Side-chain changes in a minibinder against pantoate–beta-alanine ligase

Target, pantoate–beta-alanine ligase from Ochrophyta (possibly a single domain): MYTPSHRCYVVPEGFEHLAEGKSRPGHFKGVATIVTKLFGIVQPTKAYFGQKDAMQCVLMRRLVEDLNLPPAIVVCDTVREKDGLAMSSRNAYLSQHERSAAPVVYKSLRAAEQAFCNSETSISAAELRKIVRDVLAREELIHTVEYVSVARKDTMEELEDIVQPNEGAVISLAVRLGKVRLIDNVII

Starting binder, 66 residues: SKLLAADVVPADDPPPDEDSIVFDPDNPGRALPLNPGGEEYDLAINFDDDIDDPRNVTVTITRLDS

Predicted starting complex, target first:
Amino acid sequence: MYTPSHRCYVVPEGFEHLAEGKSRPGHFKGVATIVTKLFGIVQPTKAYFGQKDAMQCVLMRRLVEDLNLPPAIVVCDTVREKDGLAMSSRNAYLSQHERSAAPVVYKSLRAAEQAFCNSETSISAAELRKIVRDVLAREELIHTVEYVSVARKDTMEELEDIVQPNEGAVISLAVRLGKVRLIDNVII
Amino acid sequence: SKLLAADVVPADDPPPDEDSIVFDPDNPGRALPLNPGGEEYDLAINFDDDIDDPRNVTVTITRLDS
């Protein structure tokens, strides 16, 4: 895709101070550039992306809107194993022991989702983050919680206060289970 | 329309040349959109989660049966 003389890039702004963008400097510039090149080569009517990469999906919508690109962005539900683990090429690196612990990731997100749905009043972003972190903390094989984000659906900007029932949020995380980095999210 | 899959994976070797992108194995002399008959394509884009450097990748485009 890149020749030695490659000089033009697509550079999104506002992602590098957020959750996944902060964890992966320069990543979303690379994604935006590759996708734009593929759109020029393929000229698709529809382009499909998985919701597992929530920030990428927001970026794809911004990309086609801001640059007036023809493809329609279609976001597909995350494909999951029977136990809820989001499918990823990284799952192949989990040991059998680590793989048996991996469902805690989705379980933590579902616990926060249930608390949001069951709340008689608005629930705070801080409380949702705490629910996720408390479930993850039960699993000794999770060595690092890189982030737990409760963010606006349209921008992935962090919510500081109450999550309004009519607005919802994206609850996302990145963790290290053993040496394997796992990401996942739910939309509330 | 016909569905294509683009798989974006880490490159193990130097940056891929132009020949590492296969748009249509049945018509190698054509870039996409390949169909002189006006056929439309949809594109599923799959990023490997292990990409550390998105400038050091191989992209393979595969036609999927509808």

At the site, the binder's third strand paired with target residues T45 to Y48. Binder L43, I45 and F47 lay against a hydrophobic surface including target V31, I34, V35, L38 and V42. An acidic binder loop, D48 to D50, met target K52, S88, S89 and R90, while binder R55 reached target Y2 and Y9. All structures here were predicted, and every verdict on binding was computed from their interfaces rather than measured. Each variant was made from, and compared with, the best design so far, called the parent.

Variant 1 changed P to V at position 14 and D to G at position 19, and it underperformed in silico. Neither loop position had a stable contact with the target before or after. Elsewhere, binder V57 and V59 gained packing on target I34 and L38, so the contacts did not explain the decline.

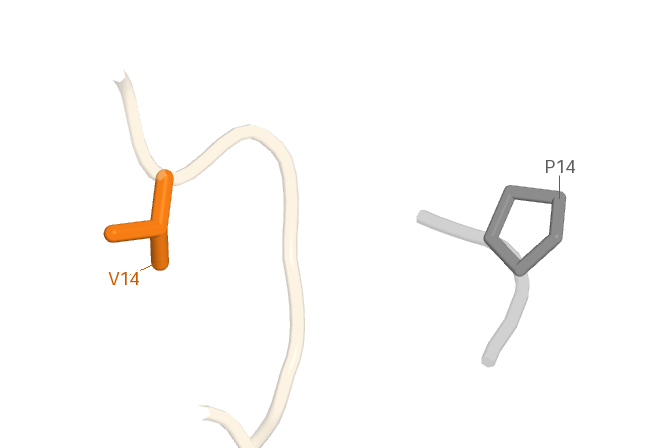
P to V at position 14, old binder overlaid on the new pose, with the old side chain gray, the new one orange and no target residue (otherwise blue) near enough to draw. The close-ups each come from a single predicted structure, whose polar contacts are dashed; the description keeps to bonds found in a majority of the models.

Variant 2, D to T at position 49 with R to W at position 55, was strongly disfavored by the calculation. In the parent, D49 formed a salt bridge with target K52 and a hydrogen bond to target S88, and R55 hydrogen-bonded to target Y9. The variant could not be placed reliably. Losing the carboxylate or adding a bulky indole could each have been responsible.

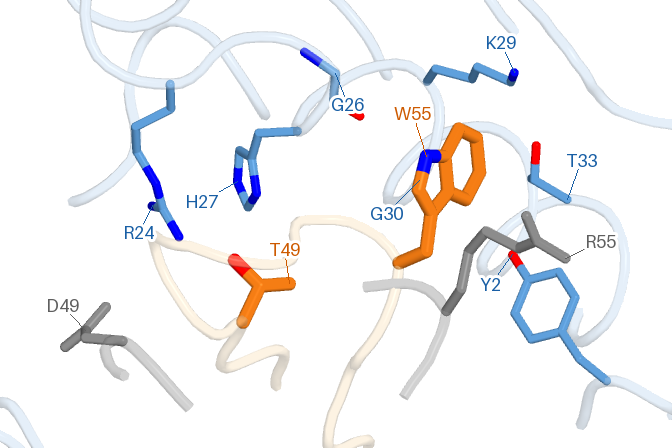
D to T at position 49 and R to W at position 55, overlaid on the parent's pose, with target residues including Y2, R24, H27 and G30.

Variant 3 combined F to L at position 47 with R to M at position 55, a pair predicted to be harmless. Leucine only grazed target V31, I34, V35 and Q56, where the ring had packed. Methionine stayed against target Y2 and Y9 without the hydrogen bond. Both losses seemed tolerable, but with no gain, the parent stayed.

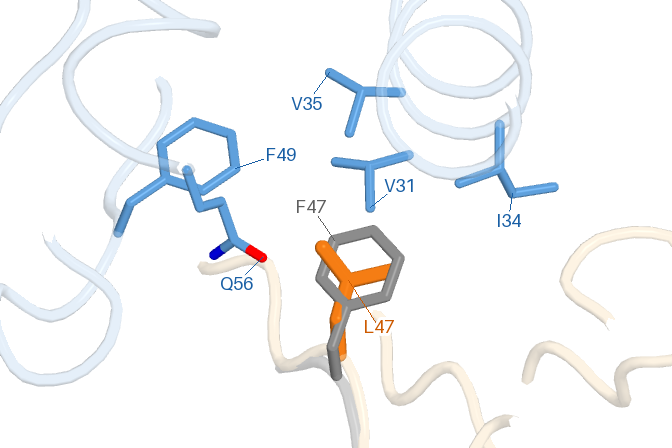
F to L at position 47, with target V31, I34, V35, F49 and Q56.

With P to D at position 16 and R to D at position 55, variant 4 was less likely to bind, by the model. Its pose was uncertain. Binder P16 had made no lasting contact, which cast suspicion on position 55, where a short aspartate probably could not lie along target Y2 and Y9 as arginine had.

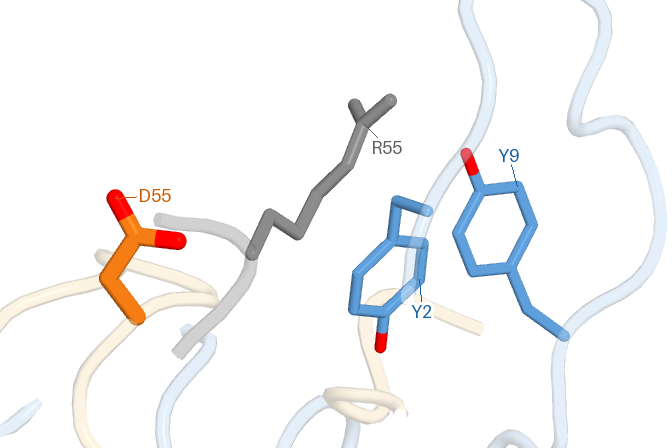
R to D at position 55, overlaid on the parent's pose, with target Y2 and Y9.

Variant 5 changed D to P at position 42 and I to V at position 61, and was predicted to bind far more weakly. No dependable pose emerged. Binder D42 had rested on target K46 and Y48 in the middle of the paired strand, whereas I61 had only skimmed target L38 and V42. Proline lacks an amide hydrogen and distorts strands, making it the likelier cause.

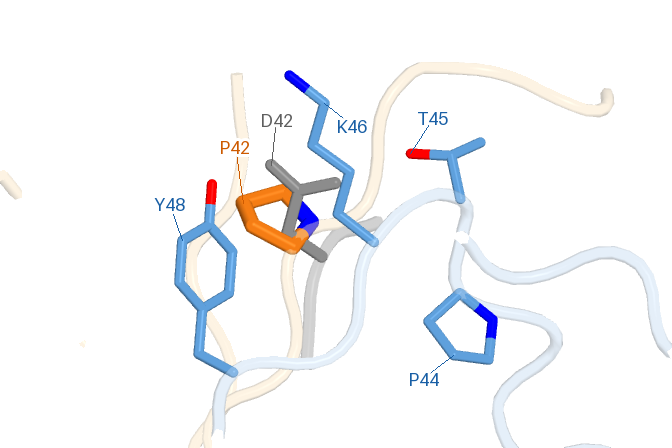
D to P at position 42, with target P44, T45, K46 and Y48.

Variant 6, P to A at position 25 with P to F at position 54, outperformed the parent in silico and replaced it. Binder P54 had touched only target G30. From the same loop position, phenylalanine covered target H27, G30, V31 and I34 along the helix and reached target Y2. Binder A25 merely brushed the target's first residues. The ring's broader packing was the most plausible source of the gain, though the changes were not separated.

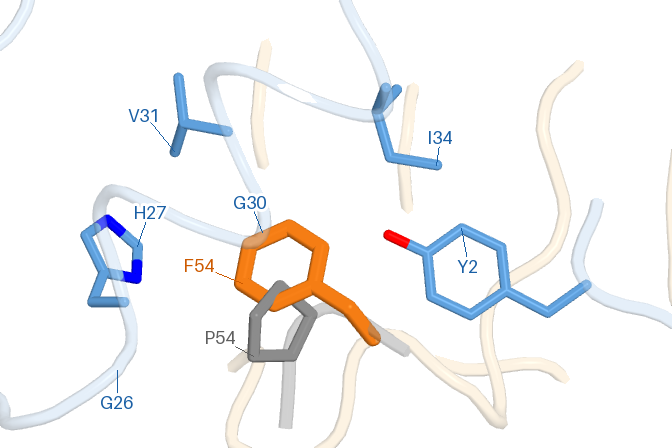
P to F at position 54, with target Y2, G26, H27, G30, V31 and I34.

In variant 7, Y to Q at position 41 and D to F at position 42 were neither favored nor disfavored by the calculation, and were not kept. Binder Q41 retained the backbone pairing with target T45 and added hydrogen bonds nearby. Binder F42 still lay on target K46 and Y48 but lost the aspartate's hydrogen bond. This stretch apparently accepted quite different side chains while the strands stayed paired.

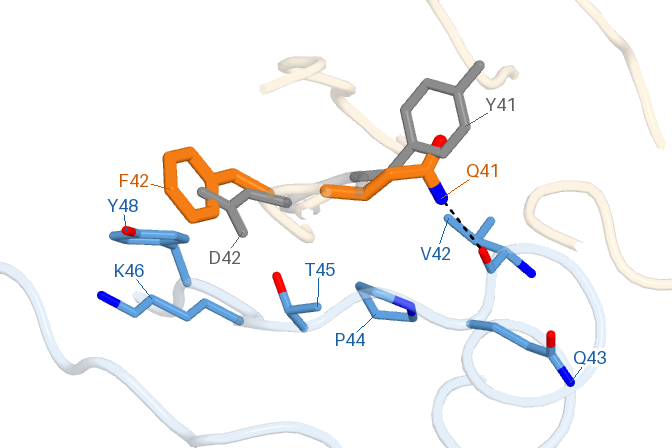
Y to Q at position 41 and D to F at position 42, with target V42 through K46 and Y48.

Variant 8 carried F to G at position 47 and I to H at position 61, together predicted to be very harmful. The model found no convincing placement. Glycine removed the side chain that had covered target V31, I34 and V35 and may have loosened the strand. Histidine brought polarity to a position that had been near target L38 and V42, so either change could have hurt.

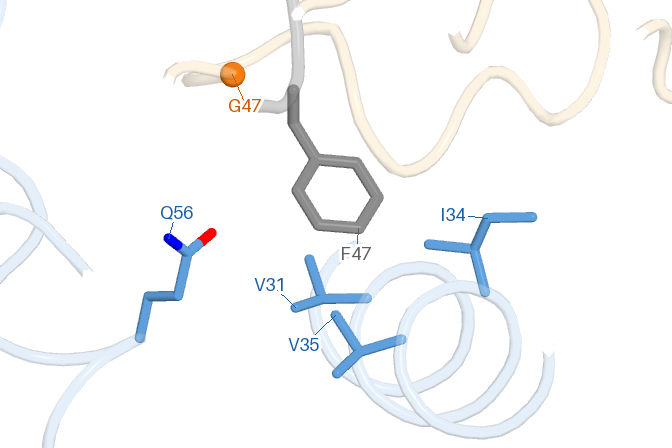
F to G at position 47, with target V31, I34, V35 and Q56.

Variant 9 changed P to D at position 14, E to D at position 40 and V to L at position 57, and roughly matched the parent in silico. Binder D40 gained a hydrogen bond to target T45, and L57 packed on target I34, which valine had hardly reached. Position 14 remained out of contact. These additions brought no evident benefit, and the parent stood.

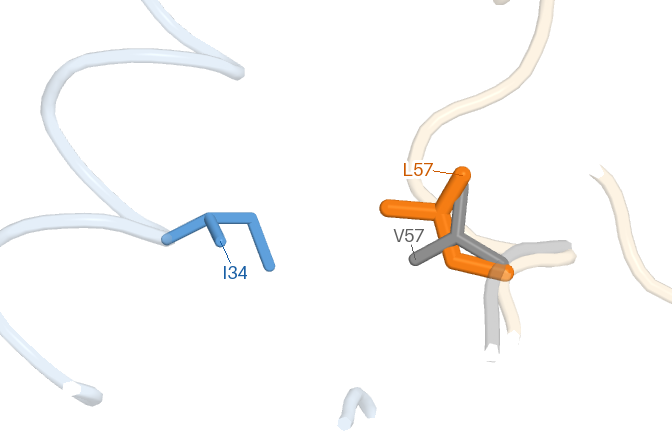
V to L at position 57, with target I34.

Variant 10 brought together F to A at position 47, D to E at position 49 and R to M at position 55, and was much less likely to bind, by the model. Alanine lost the packing on target V31, I34 and V35. Glutamate kept the salt bridge with target K52 and added one with R90, while methionine, tolerated in variant 3, lay on target Y2 and Y9. The uncovered hydrophobic patch was therefore the leading suspect.

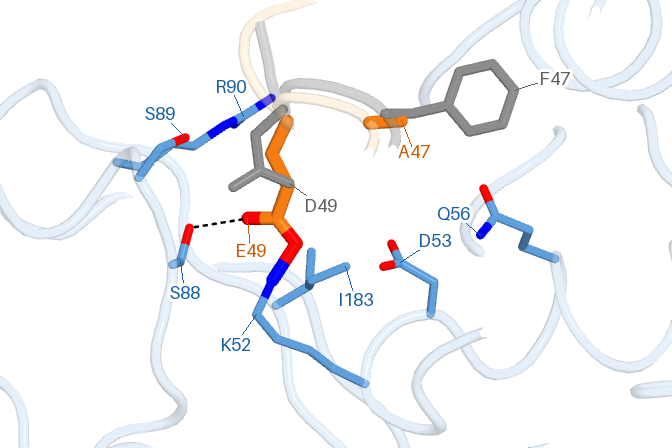
D to E at position 49 and F to A at position 47, with target residues including K52, Q56, S88 and R90.

Variant 11, D to T at position 24 with R to P at position 55, was predicted to bind about as tightly as the parent, which was retained. Proline kept contact with target Y2 but gave up hydrogen bonds to target T3, H6 and Y9. Position 24 still just grazed target M1. Those bonds may have been dispensable, or offset by a new salt bridge between binder D52 and target R24.

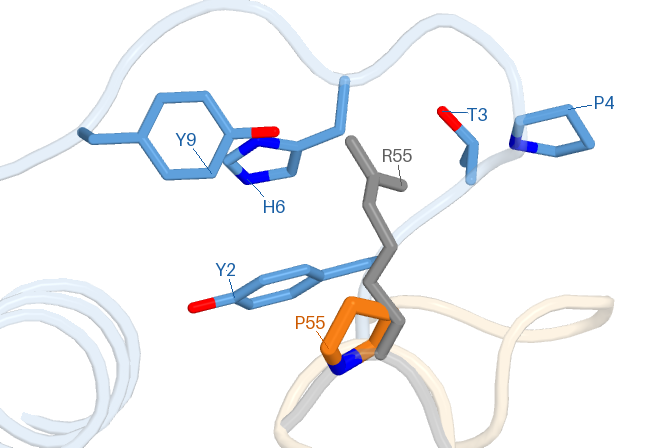
R to P at position 55, with target Y2, T3, P4, H6 and Y9.

Variant 12 changed P to D at position 15, F to L at position 23 and N to P at position 35. The calculation favored it, and it became the parent. On the second strand, F23 had leaned on target I41, whereas L23 met target M1. Binder L32 took over from L34 in packing and backbone bonding with target I41, and binder L4 gained contact with target V42. Positions 15 and 35 made no persistent contact, but the new proline could have reshaped its loop, so no single change could be credited.

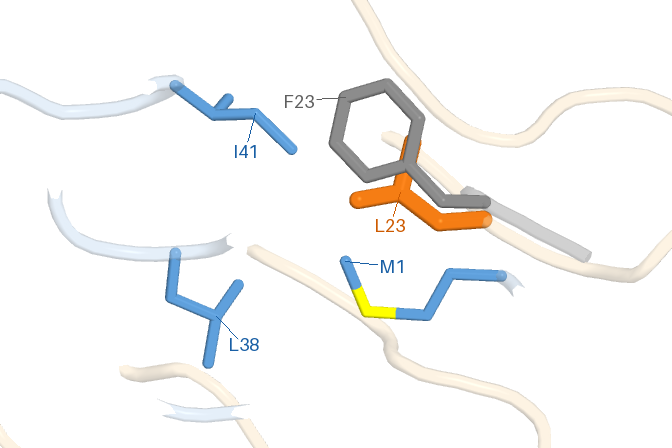
F to L at position 23, with target M1, L38 and I41.

Variant 13, E to M at position 40 with F to L at position 47, was predicted to bind more tightly, and both changes were carried forward. Methionine lost the glutamate's hydrogen bond to target T45. Leucine packed only on target V31, where phenylalanine had also reached I34, V35 and Q56. These sparser contacts did not explain the gain, and the same leucine had brought none in variant 3, in different company.

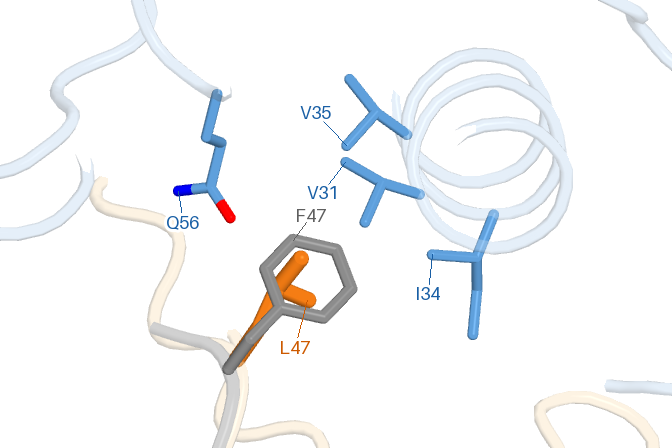
F to L at position 47, with target V31, I34, V35 and Q56.

Variant 14 changed D to E at position 42 and L to Y at position 47, and underperformed its parent in silico. Binder E42 traded a hydrogen bond to the backbone of target K46 for one to target Y48, and Y47 bonded to target Q56. However, the backbone bond between binder I45 and target Y48 disappeared, suggesting that the larger side chains disturbed the strand pairing.

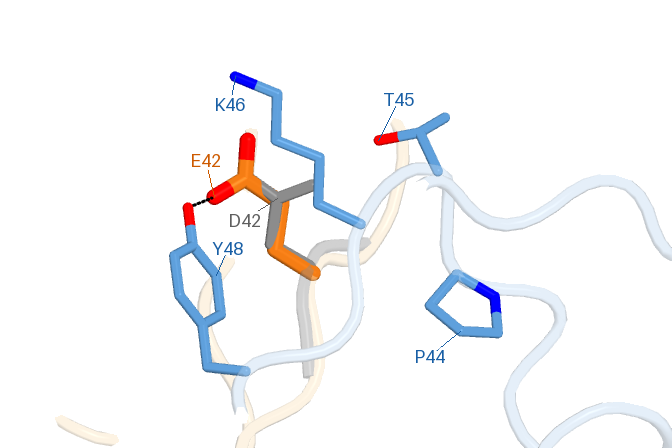
D to E at position 42, with target P44, T45, K46 and Y48.

In variant 15, A to N at position 6 and V to T at position 57 were jointly predicted to be severely harmful. The pose was unreliable. Binder A6 had sat against target L38, with V57 at the edge of target I34. Both replacements added polar groups, which were probably costly to bury beside this hydrophobic helix face.

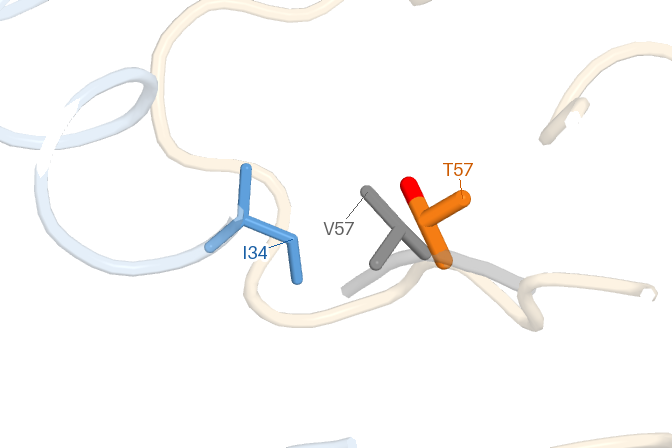
V to T at position 57, with target I34.

Variant 16 changed L to I at position 3, L to T at position 34 and F to L at position 54, and was heavily disfavored by the calculation. Position 3 lost its packing on target Y48, and position 34 its faint contact with target Q43. Binder L54 kept target H27, G30 and V31 but fell short of I34, and binder L47 came away from target V31. Several packing losses may have added up.

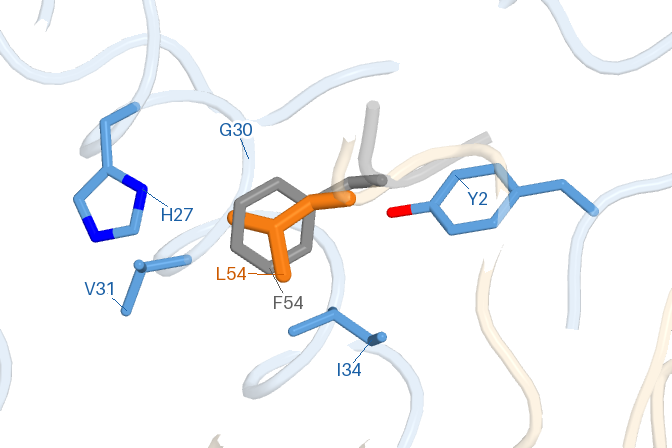
F to L at position 54, with target Y2, H27, G30, V31 and I34.

The best design was variant 13, which far outperformed the start in silico and had a confidently predicted interface. It differed from the start in carrying D15, L23, A25, P35, M40, L47 and F54.

Its sequence: SKLLAADVVPADDPDPDEDSIVLDADNPGRALPLPPGGEMYDLAINLDDDIDDFRNVTVTITRLDS

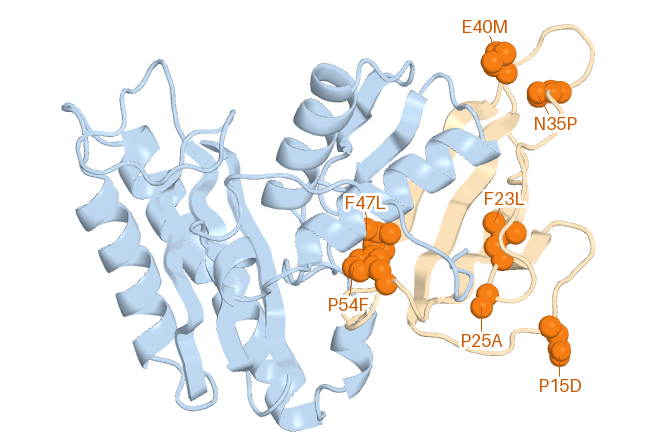
The whole final complex, target pale blue and binder pale orange, with side chains that differ from the start as orange spheres.

Overall, the predictions favored a binder that paired positions 41 to 45 with target T45 to Y48 and covered the neighboring helix with nonpolar side chains. That meant phenylalanine at 54, leucine or phenylalanine at 47, alanine at 6 and valine or leucine at 57, alongside binder L3 on target Y48. The favored designs also kept aspartates at 48 to 50 facing target K52, S88, S89 and R90. Binder L43, I45, D48 and D50 were never varied, so their importance rested on contacts alone. Position 55 accepted arginine, methionine or proline.

The predictions disfavored variants with proline at 42, glycine or alanine at 47, glutamate at 42 with tyrosine at 47, polar residues at 6 and 57, threonine at 49, leucine at 54, or aspartate or tryptophan at 55. Each came with other changes, so individual blame remained an inference. Extra hydrogen bonds and salt bridges often brought no predicted gain, while intact strand pairing and hydrophobic cover of the target helix appeared to matter more.